Interviewer: How does a helical binder cover a surface where exposed nonpolar side chains lie among charged ones, without burying a charge that has no partner? That is the problem at this site on ribonuclease VapC from Actinomycetes.

The target sequence is: MIYLDSSALVTLIAERTYAAELRHFLGLRPHRPQGTSTVGFVETVRALDRIGDFPSAMRTLTTEYTEVEVTARVRDRAARLPARVRTLDAIHIASAQVLGPALDCLVTYDKRLLEVARSVGLPAEAPGLA

The starting minibinder, 81 residues long, is: MSEEEEKELERLKAESNLIYEDFLERLIYLEKKRGIDVKGEARELHKMLFRAILSEDIEEVEEAIDEMIEFKAEIVEEVNQ

Predicted structure:
Amino acid sequence: MIYLDSSALVTLIAERTYAAELRHFLGLRPHRPQGTSTVGFVETVRALDRIGDFPSAMRTLTTEYTEVEVTARVRDRAARLPARVRTLDAIHIASAQVLGPALDCLVTYDKRLLEVARSVGLPAEAPGLA
Amino acid sequence: MSEEEEKELERLKAESNLIYEDFLERLIYLEKKRGIDVKGEARELHKMLFRAILSEDIEEVEEAIDEMIEFKAEIVEEVNQ
């Protein structure tokens, strides 16, 4: 599974700076599931509402992306991450971690989340970002 | 859940991912070789995988594995006709 945080999803949906590079990266991985946390859905819809008019955003997300629910396992893993990790970043990291061998990579353009993901040994990508 | 049950659950989730990977490669091969649209099949396989991966119940993971194996057999049968 390719795990995308809200920054990656907004990049794709709102066609932000690295949208073409991200589409290319995803196109090299045909039929791989793409998804995010429950909080990722909420963050993405709210961010799109601030940017513009995206009336079907939640429907598109729930149709095309897998939801990694914030289960007790996710909650407990997120709570154990170092205190300097932001709460929502901890939930994204834990959601990616519970996928285990099914995780292909975590995709984010948030530099803090990217650094945390790499520091805990997750394969993390930001296509187009140097 | 006991430490032994957690280890068994992780083993079964790894097994489910290996079955998924093998079957997904077969679907991609069929798409490339025969021009068959496999989008629907890939989507169904993906749902079965995530039921296994996100489960905390060993029997539920075993059932999801069996369903993926049965689904693979059905697709192979349809393609050979």
């Amino acid at each position: 599974m390719i795990y995308l945080d809200s920054s990656a999803l907004v990049t794709l949906i709102a066609e932000r700076t690295y949208a073409a590079e991200l589409r290319h990266f995803l196109g090299l991985r045909p039929h791989r599931p793409q998804g995010t946390s429950t909080v990722g859905f909420v963050e993405t819809v709210r961010a799109l509402d601030r940017i513009g008019d995206f009336p079907s955003a939640m429907r598109t997300l729930t149709t095309e992306y897998t939801e990694v629910e914030v289960t007790a396992r996710v909650r407990d893993r997120a709570a154990r991450l170092p205190a300097r990790v932001r709460t929502l970043d901890a939930i994204h990291i834990a959601s990616a971690q519970v996928l285990g061998p099914a995780l292909d990579c975590l995709v984010t353009y948030d530099k803090r989340l990217l650094e945390v993901a790499r520091s805990v040994g997750l394969p993390a990508e930001a296509p187009g970002l140097a | 859940m006991s430490e032994e049950e957690e280890k068994e659950l992780e083993r079964l989730k790894a097994e489910s991912n290996l079955i998924y990977e093998d079957f997904l490669e077969r679907l991609i091969y069929l798409e490339k070789k025969r021009g068959i649209d496999v989008k629907g099949e890939a989507r169904e396989l993906h749902k079965m995988l995530f039921r296994a991966i996100l489960s905390e119940d060993i029997e539920e993971v075993e059932e999801a594995i069996d369903e993926m194996i049965e689904f693979k057999a059905e697709i192979v049968e349809e393609v050979n006709q």

Designer: The target offers nonpolar surface at Met1, Pro33, Leu99, Pro101 and Ala102, with His31, Arg32, Arg73 and Asp104 nearby. The binder faces it with its first two helices. All structures and binding changes here are a model's predictions, not measurements.

Interviewer: Taking the starting design as the baseline, what does L24H do?

Designer: Leu24, in the binder's first helix, rests against the target's His31 and Arg32. The mutant ranks better and becomes the baseline. The binder shifts, bringing His24 against target Pro30 and Lys13 to target Val98 and Leu99, while Asn17 leaves target Pro101 and Ala102. A polar ring may suit this partly polar loop, though the gain could come from the repositioning.

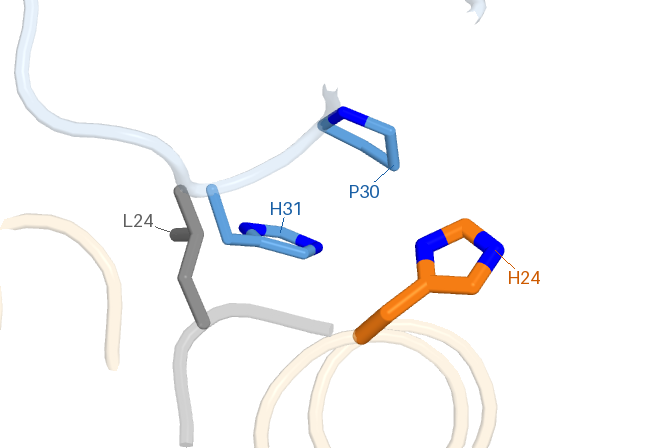
L24H beside target Pro30 and His31, with the old binder laid onto the new pose, the old side chain gray, the new one orange and target residues blue. Only one of the repeated predictions is pictured each time, with dashes for its possible hydrogen bonds; the description keeps to bonds found in a majority of the models.

Interviewer: What about L49Y with F50M?

Designer: Both are in the second helix. Leu49 has no consistent partner, while Phe50 touches target Met1, Pro33, Thr66 and Leu99. The pair is predicted to bind better and is carried forward. The pose moves again: Tyr49 reaches target Ala102, Met50 keeps all those neighbors except Leu99, and binder Asn17 regains its hydrogen bond to the target's Pro101 backbone. Tyrosine's reach and methionine's flexibility may both help, but their effects can't be separated.

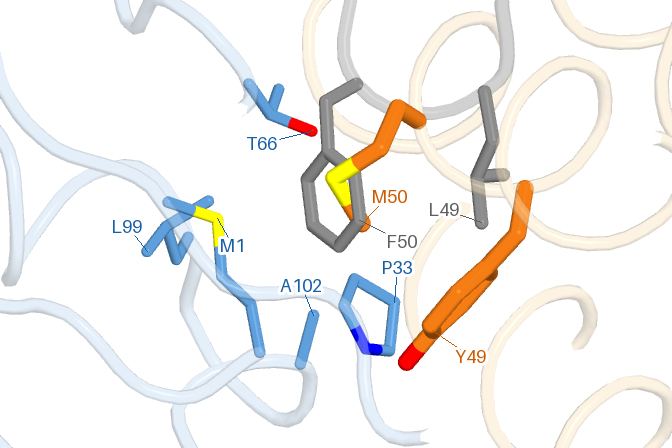
L49Y and F50M with target Met1, Pro33, Thr66, Leu99 and Ala102.

Interviewer: Does E10Q change anything?

Designer: Glu10, in the first helix, has no regular contact in this pose. The mutant ranks about the same, so the baseline stays. Gln10 only grazes target Arg73, suggesting the charge contributes little here.

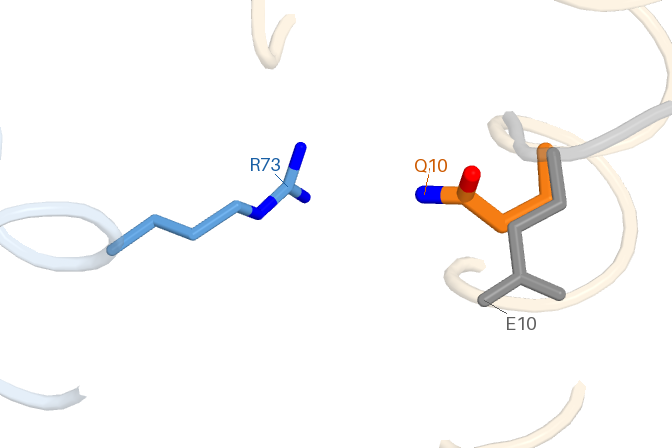
E10Q near target Arg73.

Interviewer: And I28P?

Designer: Ile28, further along that helix, leans on target Pro30. The replacement is predicted to be harmful and is dropped. Pro28 loses that contact, and binder Val38 and Ala42 leave target His31, although His24 gains hydrogen bonds. Proline lacks the backbone hydrogen a helix needs, so it probably distorts this corner.

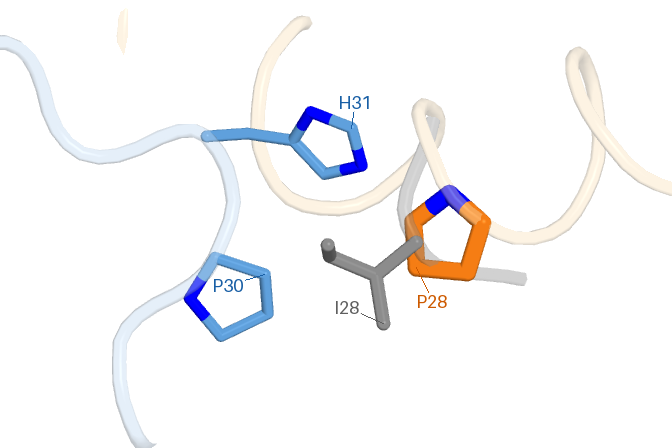
I28P beside target Pro30 and His31.

Interviewer: How do K13Y and V38Y fare together?

Designer: Lys13, in the first helix, sits near the like charge of target Arg73, and Val38, in a binder loop, touches target His31. This mutant ranks far lower and is discarded. The model can't place it reliably, so there are no contacts to read. Either bulky ring might crowd the interface, but neither can be singled out.

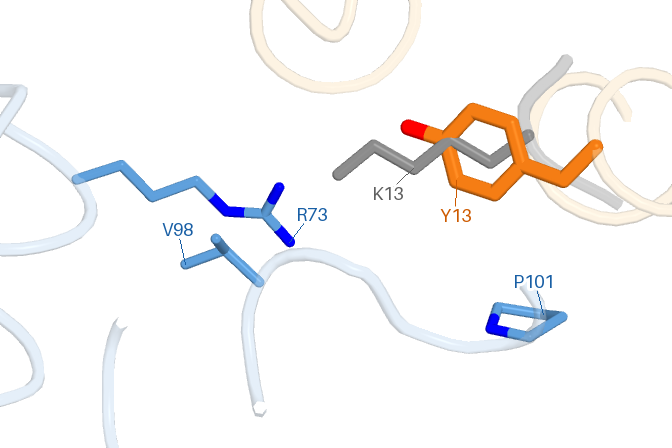
K13Y with target Arg73, Val98 and Pro101.

Interviewer: What happens with F23V?

Designer: Phe23 is in the first helix and makes no lasting contact with the target. The mutant ranks higher and is the new baseline. Val23 makes none either, but binder Glu6 gains a salt bridge with target Arg73, and binder Glu56 a hydrogen bond to target Thr71. The smaller side chain may let the helices settle differently; local contacts don't explain the gain.

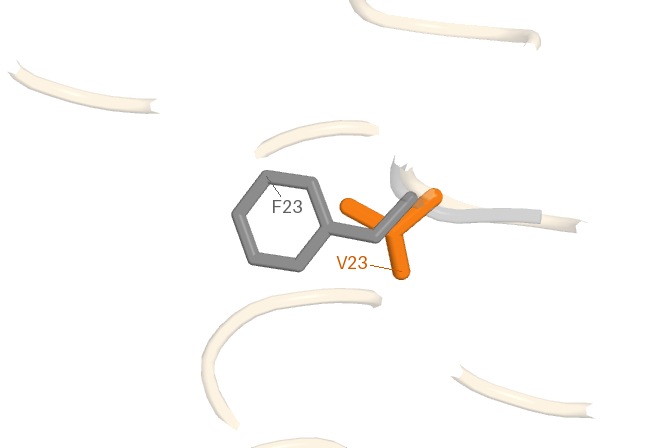
F23V, with no target residue close enough to be drawn.

Interviewer: What does L54D do?

Designer: Leu54, in the second helix, lies against target Val68. The replacement is predicted to destabilize the complex severely, and the baseline stands. No trustworthy pose emerges. Aspartate would likely have to shed water beside a nonpolar side chain, with little in return.

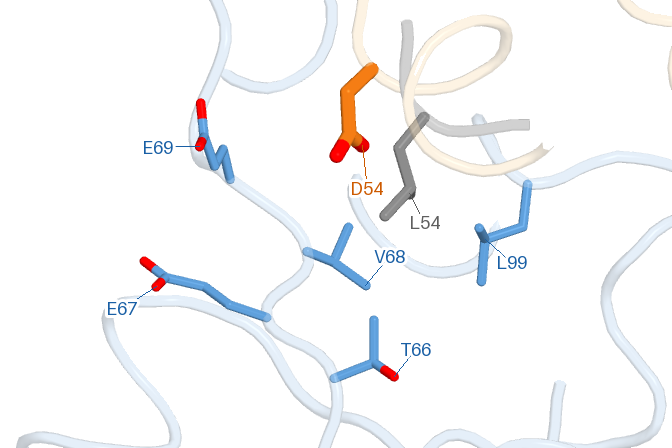
L54D with target Thr66, Glu67, Val68, Glu69 and Leu99.

Interviewer: And I28L?

Designer: Binder Ile28 still meets target Pro30. The ranking hardly moves, so isoleucine stays. Leu28 brushes target Pro30 and His31, and binder Glu31 settles against His31. A helix-friendly residue of the same size seems to serve equally well.

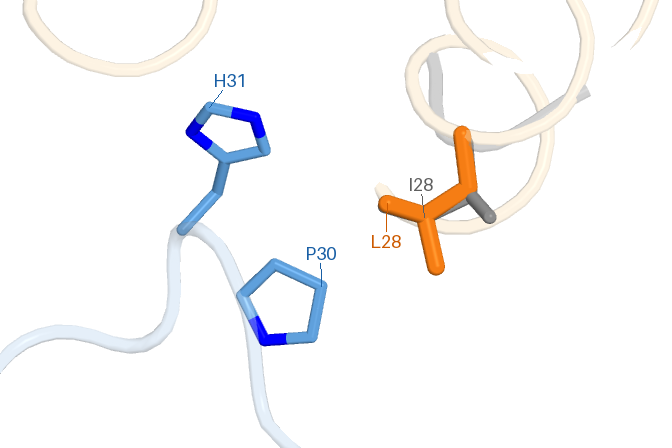
I28L beside target Pro30 and His31.

Interviewer: What about Y20P?

Designer: Tyr20, midway along the first helix, lightly touches target His31, Arg32 and Pro33. The mutant is predicted to bind far worse and is set aside. Pro20 only skims His31, the pose shifts, and the binder loses both Glu21's salt bridge with target Arg32 and Asn17's hold on target Pro101. Losing the ring and disturbing the helix could both contribute.

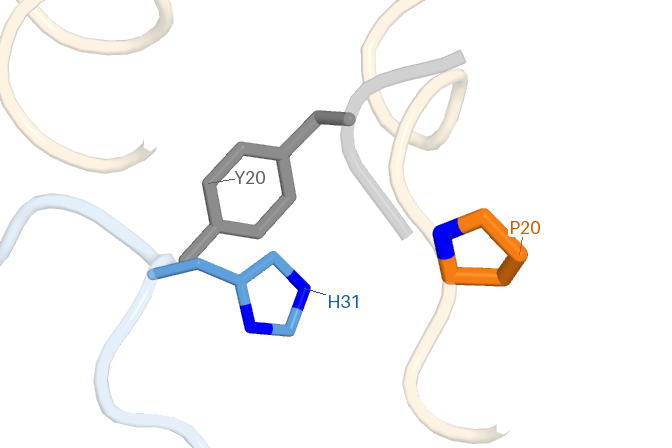
Y20P near target His31, with the old binder laid onto the new pose.

Interviewer: How does M50Q with L54Y turn out?

Designer: Binder Met50 covers target Met1, Pro33 and Thr66, and Leu54 covers target Val68. The pair ranks far worse and isn't kept. Gln50 hydrogen-bonds to Thr66 but gives up Met1 and Pro33, while Tyr54 spreads over target Thr66, Val68 and Leu99. Lost nonpolar cover or an oversized ring could be responsible, and the added contacts evidently don't compensate.

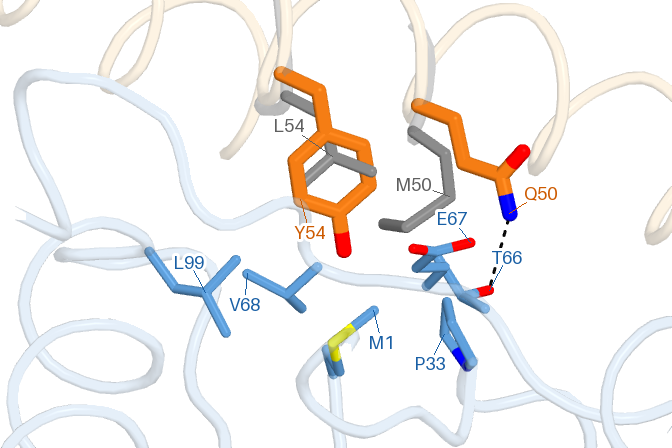
M50Q and L54Y with target Met1, Pro33, Thr66, Val68 and Leu99.

Interviewer: And I53R?

Designer: Ile53, in the second helix, nestles against target Leu99 and Ala102. The replacement is predicted to be very harmful, so isoleucine remains. Arg53 still touches Ala102, but trades nonpolar contact with Leu99 for a hydrogen bond to its backbone. Binder Glu6 loses its salt bridge and Asn17 its hydrogen bond. This patch probably accommodates a long, charged side chain poorly.

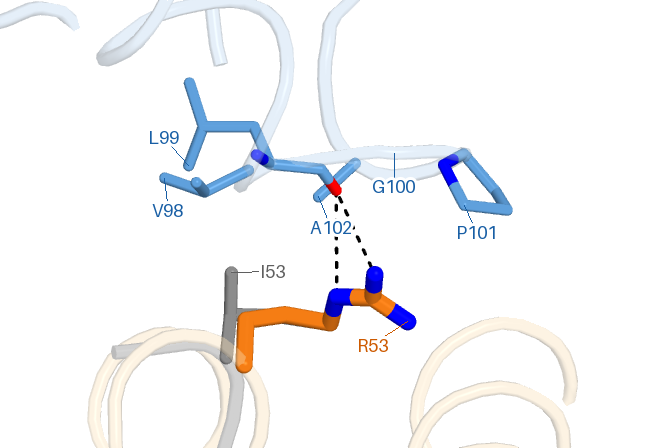
I53R with target Val98, Leu99, Pro101 and Ala102.

Interviewer: What does H46N do?

Designer: His46, also in the second helix, touches target Pro33 and hydrogen-bonds to target Thr66. The mutant is predicted to bind better and takes over as the baseline. Asn46 keeps Pro33 and bonds instead to the backbone of target His31, while binder Glu31 closes against that histidine. The short amide may fit the loop's backbone better, and the gain comes despite losing the binder's Glu6 salt bridge.

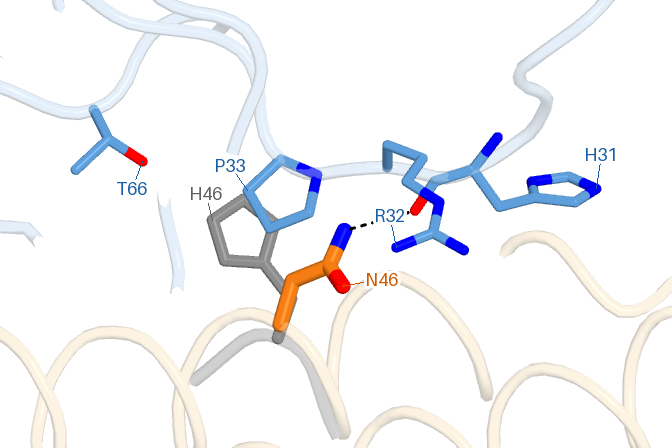
H46N with target His31, Arg32, Pro33 and Thr66.

Interviewer: How does I28L behave on this baseline?

Designer: Binder Ile28 again rests on target Pro30. The replacement is predicted to be harmless, without a gain, and isn't adopted. Leu28 makes glancing contact with target Pro30 and His31, so the exact branching seems unimportant.

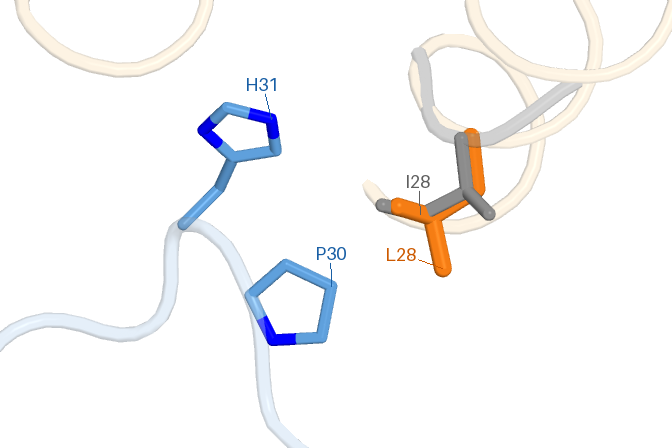
I28L near target Pro30 and His31.

Interviewer: What about E10Q with N17H?

Designer: In the first helix, Glu10 now forms a salt bridge with target Arg73, and Asn17 lies against target Pro101. The mutant ranks level with the baseline, which stays. Gln10 keeps only a faint contact with Arg73, and His17 still meets Pro101. Either both changes are minor or they offset each other.

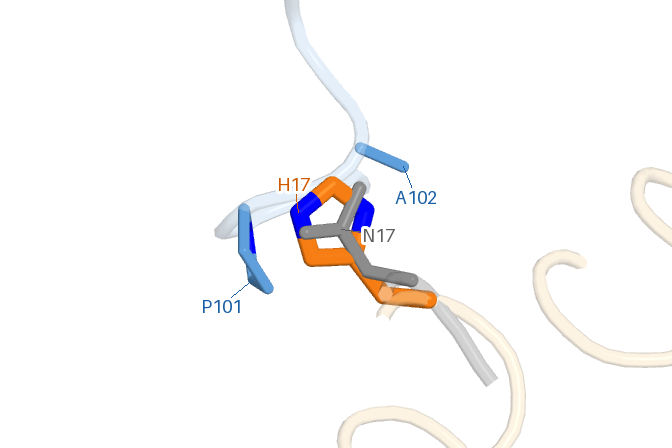
N17H with target Pro101 and Ala102.

Interviewer: And E10Q alone?

Designer: It removes the binder charge paired with target Arg73. Predicted binding is essentially unchanged, and Glu10 is retained. Gln10 just reaches the arginine, while binder Glu6 takes up the salt bridge. A neighboring glutamate can apparently stand in.

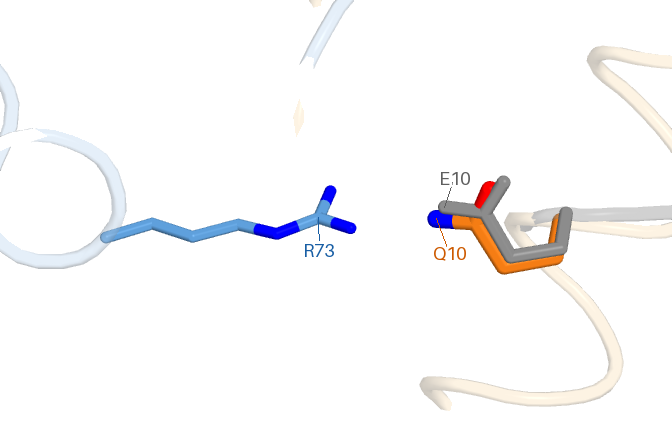
E10Q beside target Arg73.

Interviewer: What happens with M50L?

Designer: Binder Met50 spans target Met1, Pro33 and Thr66. The mutant ranks much the same, so methionine stays. Leu50 keeps Pro33 and Thr66 but misses Met1. Binder Tyr49, Ile53 and Leu54 each lose a contact, while Glu6 and Glu56 each gain one. These changes may balance, leaving leucine an adequate nonpolar substitute.

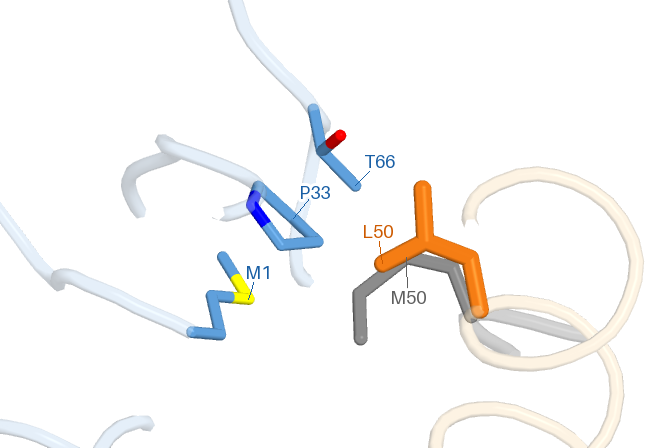
M50L with target Met1, Pro33 and Thr66.

Interviewer: How about N17H with V76Q?

Designer: Binder Asn17 touches target Pro101, and Val76, in the third helix, has no regular target partner. The pair is predicted to be neutral and isn't carried forward. His17 keeps the proline contact, and Gln76 makes no lasting contact. Either polar residue seems able to cover Pro101.

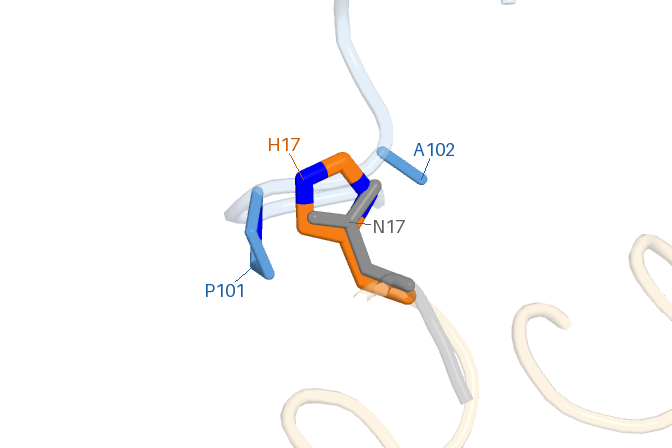
N17H beside target Pro101 and Ala102.

Interviewer: And H24L with Y49V?

Designer: Binder His24 now lies along target His31 and Arg32, and Tyr49 spans target Pro33 and Ala102. The mutant ranks much lower, leaving the baseline in place. Leu24 retains only Arg32, and Val49 falls out of contact. Leucine at 24 has already ranked below histidine, and valine is probably too short, but their shares of the loss are unknown.

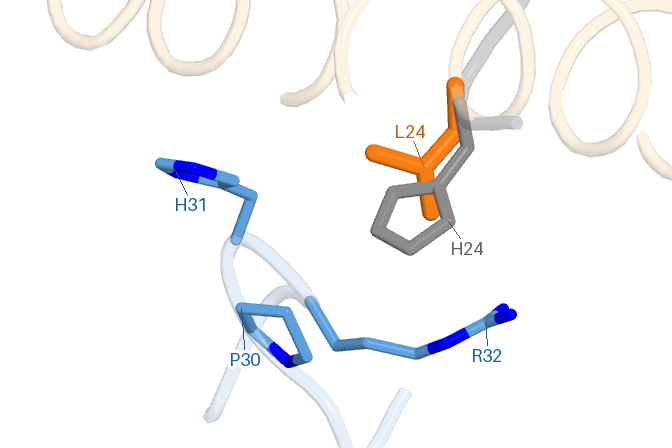
H24L with target Pro30, His31 and Arg32.

Interviewer: What does Y20K do?

Designer: Binder Tyr20 has only light contact with target His31, Arg32 and Pro33. The replacement is predicted to destabilize the complex greatly and is rejected. Lys20 puts a positive charge near Arg32, and binder Asn17 loses target Pro101. Repulsion may contribute, but uncharged proline also ranks far lower here, so the tyrosine may matter more than its contacts suggest.

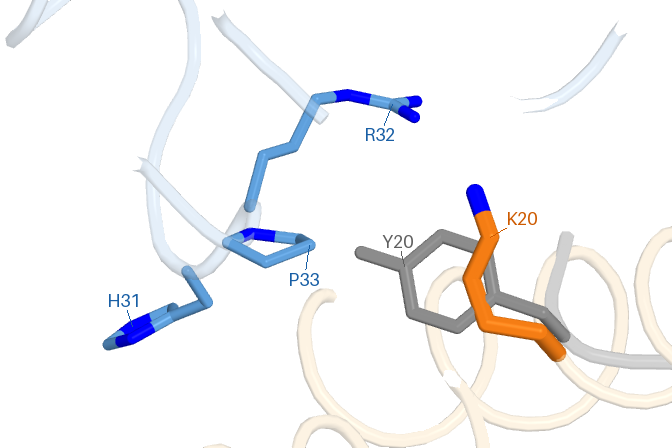
Y20K with target His31, Arg32 and Pro33.

Interviewer: Which design comes out best overall?

Designer: The one carrying F23V, L24H, H46N, L49Y and F50M. It ranks far above the start, and its interface is predicted with confidence.

Its sequence is: MSEEEEKELERLKAESNLIYEDVHERLIYLEKKRGIDVKGEARELNKMYMRAILSEDIEEVEEAIDEMIEFKAEIVEEVNQ

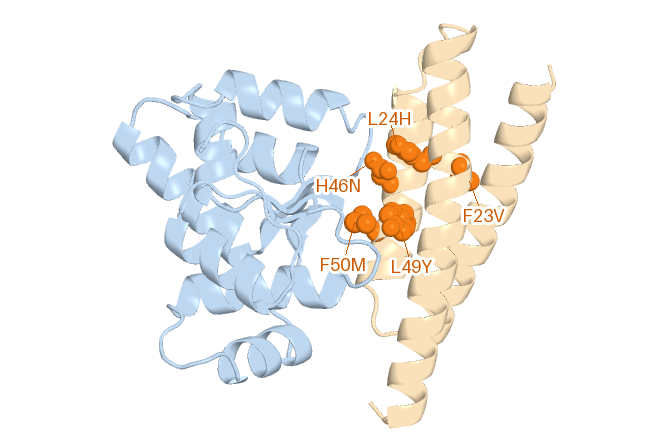
The whole final complex, with the target pale blue, the binder pale orange and side chains that differ from the start as orange spheres.

Interviewer: So what does this target want from a binder?

Designer: The predictions favor a nonpolar face on the second helix: methionine or leucine at 50 over target Pro33 and Thr66, Ile53 against target Leu99 and Ala102, and Leu54 against target Val68. Tyr49 extends that face, though it is never changed alone.

Around the target loop from Pro30 to Pro33, they favor binder His24, the short amide of Asn46, the ring of Tyr20, and isoleucine or leucine at 28. Binder Glu21 pairs with target Arg32, though it is untested. Positions 10 and 17 tolerate the polar alternatives tried, and away from the interface, valine is favored over phenylalanine at 23.

They argue against proline at 20 or 28, lysine at 20, arginine at 53 and aspartate at 54. The pairs K13Y with V38Y, M50Q with L54Y, and H24L with Y49V are also disfavored, and a new hydrogen bond is no guarantee of better predicted binding when it costs nonpolar contact.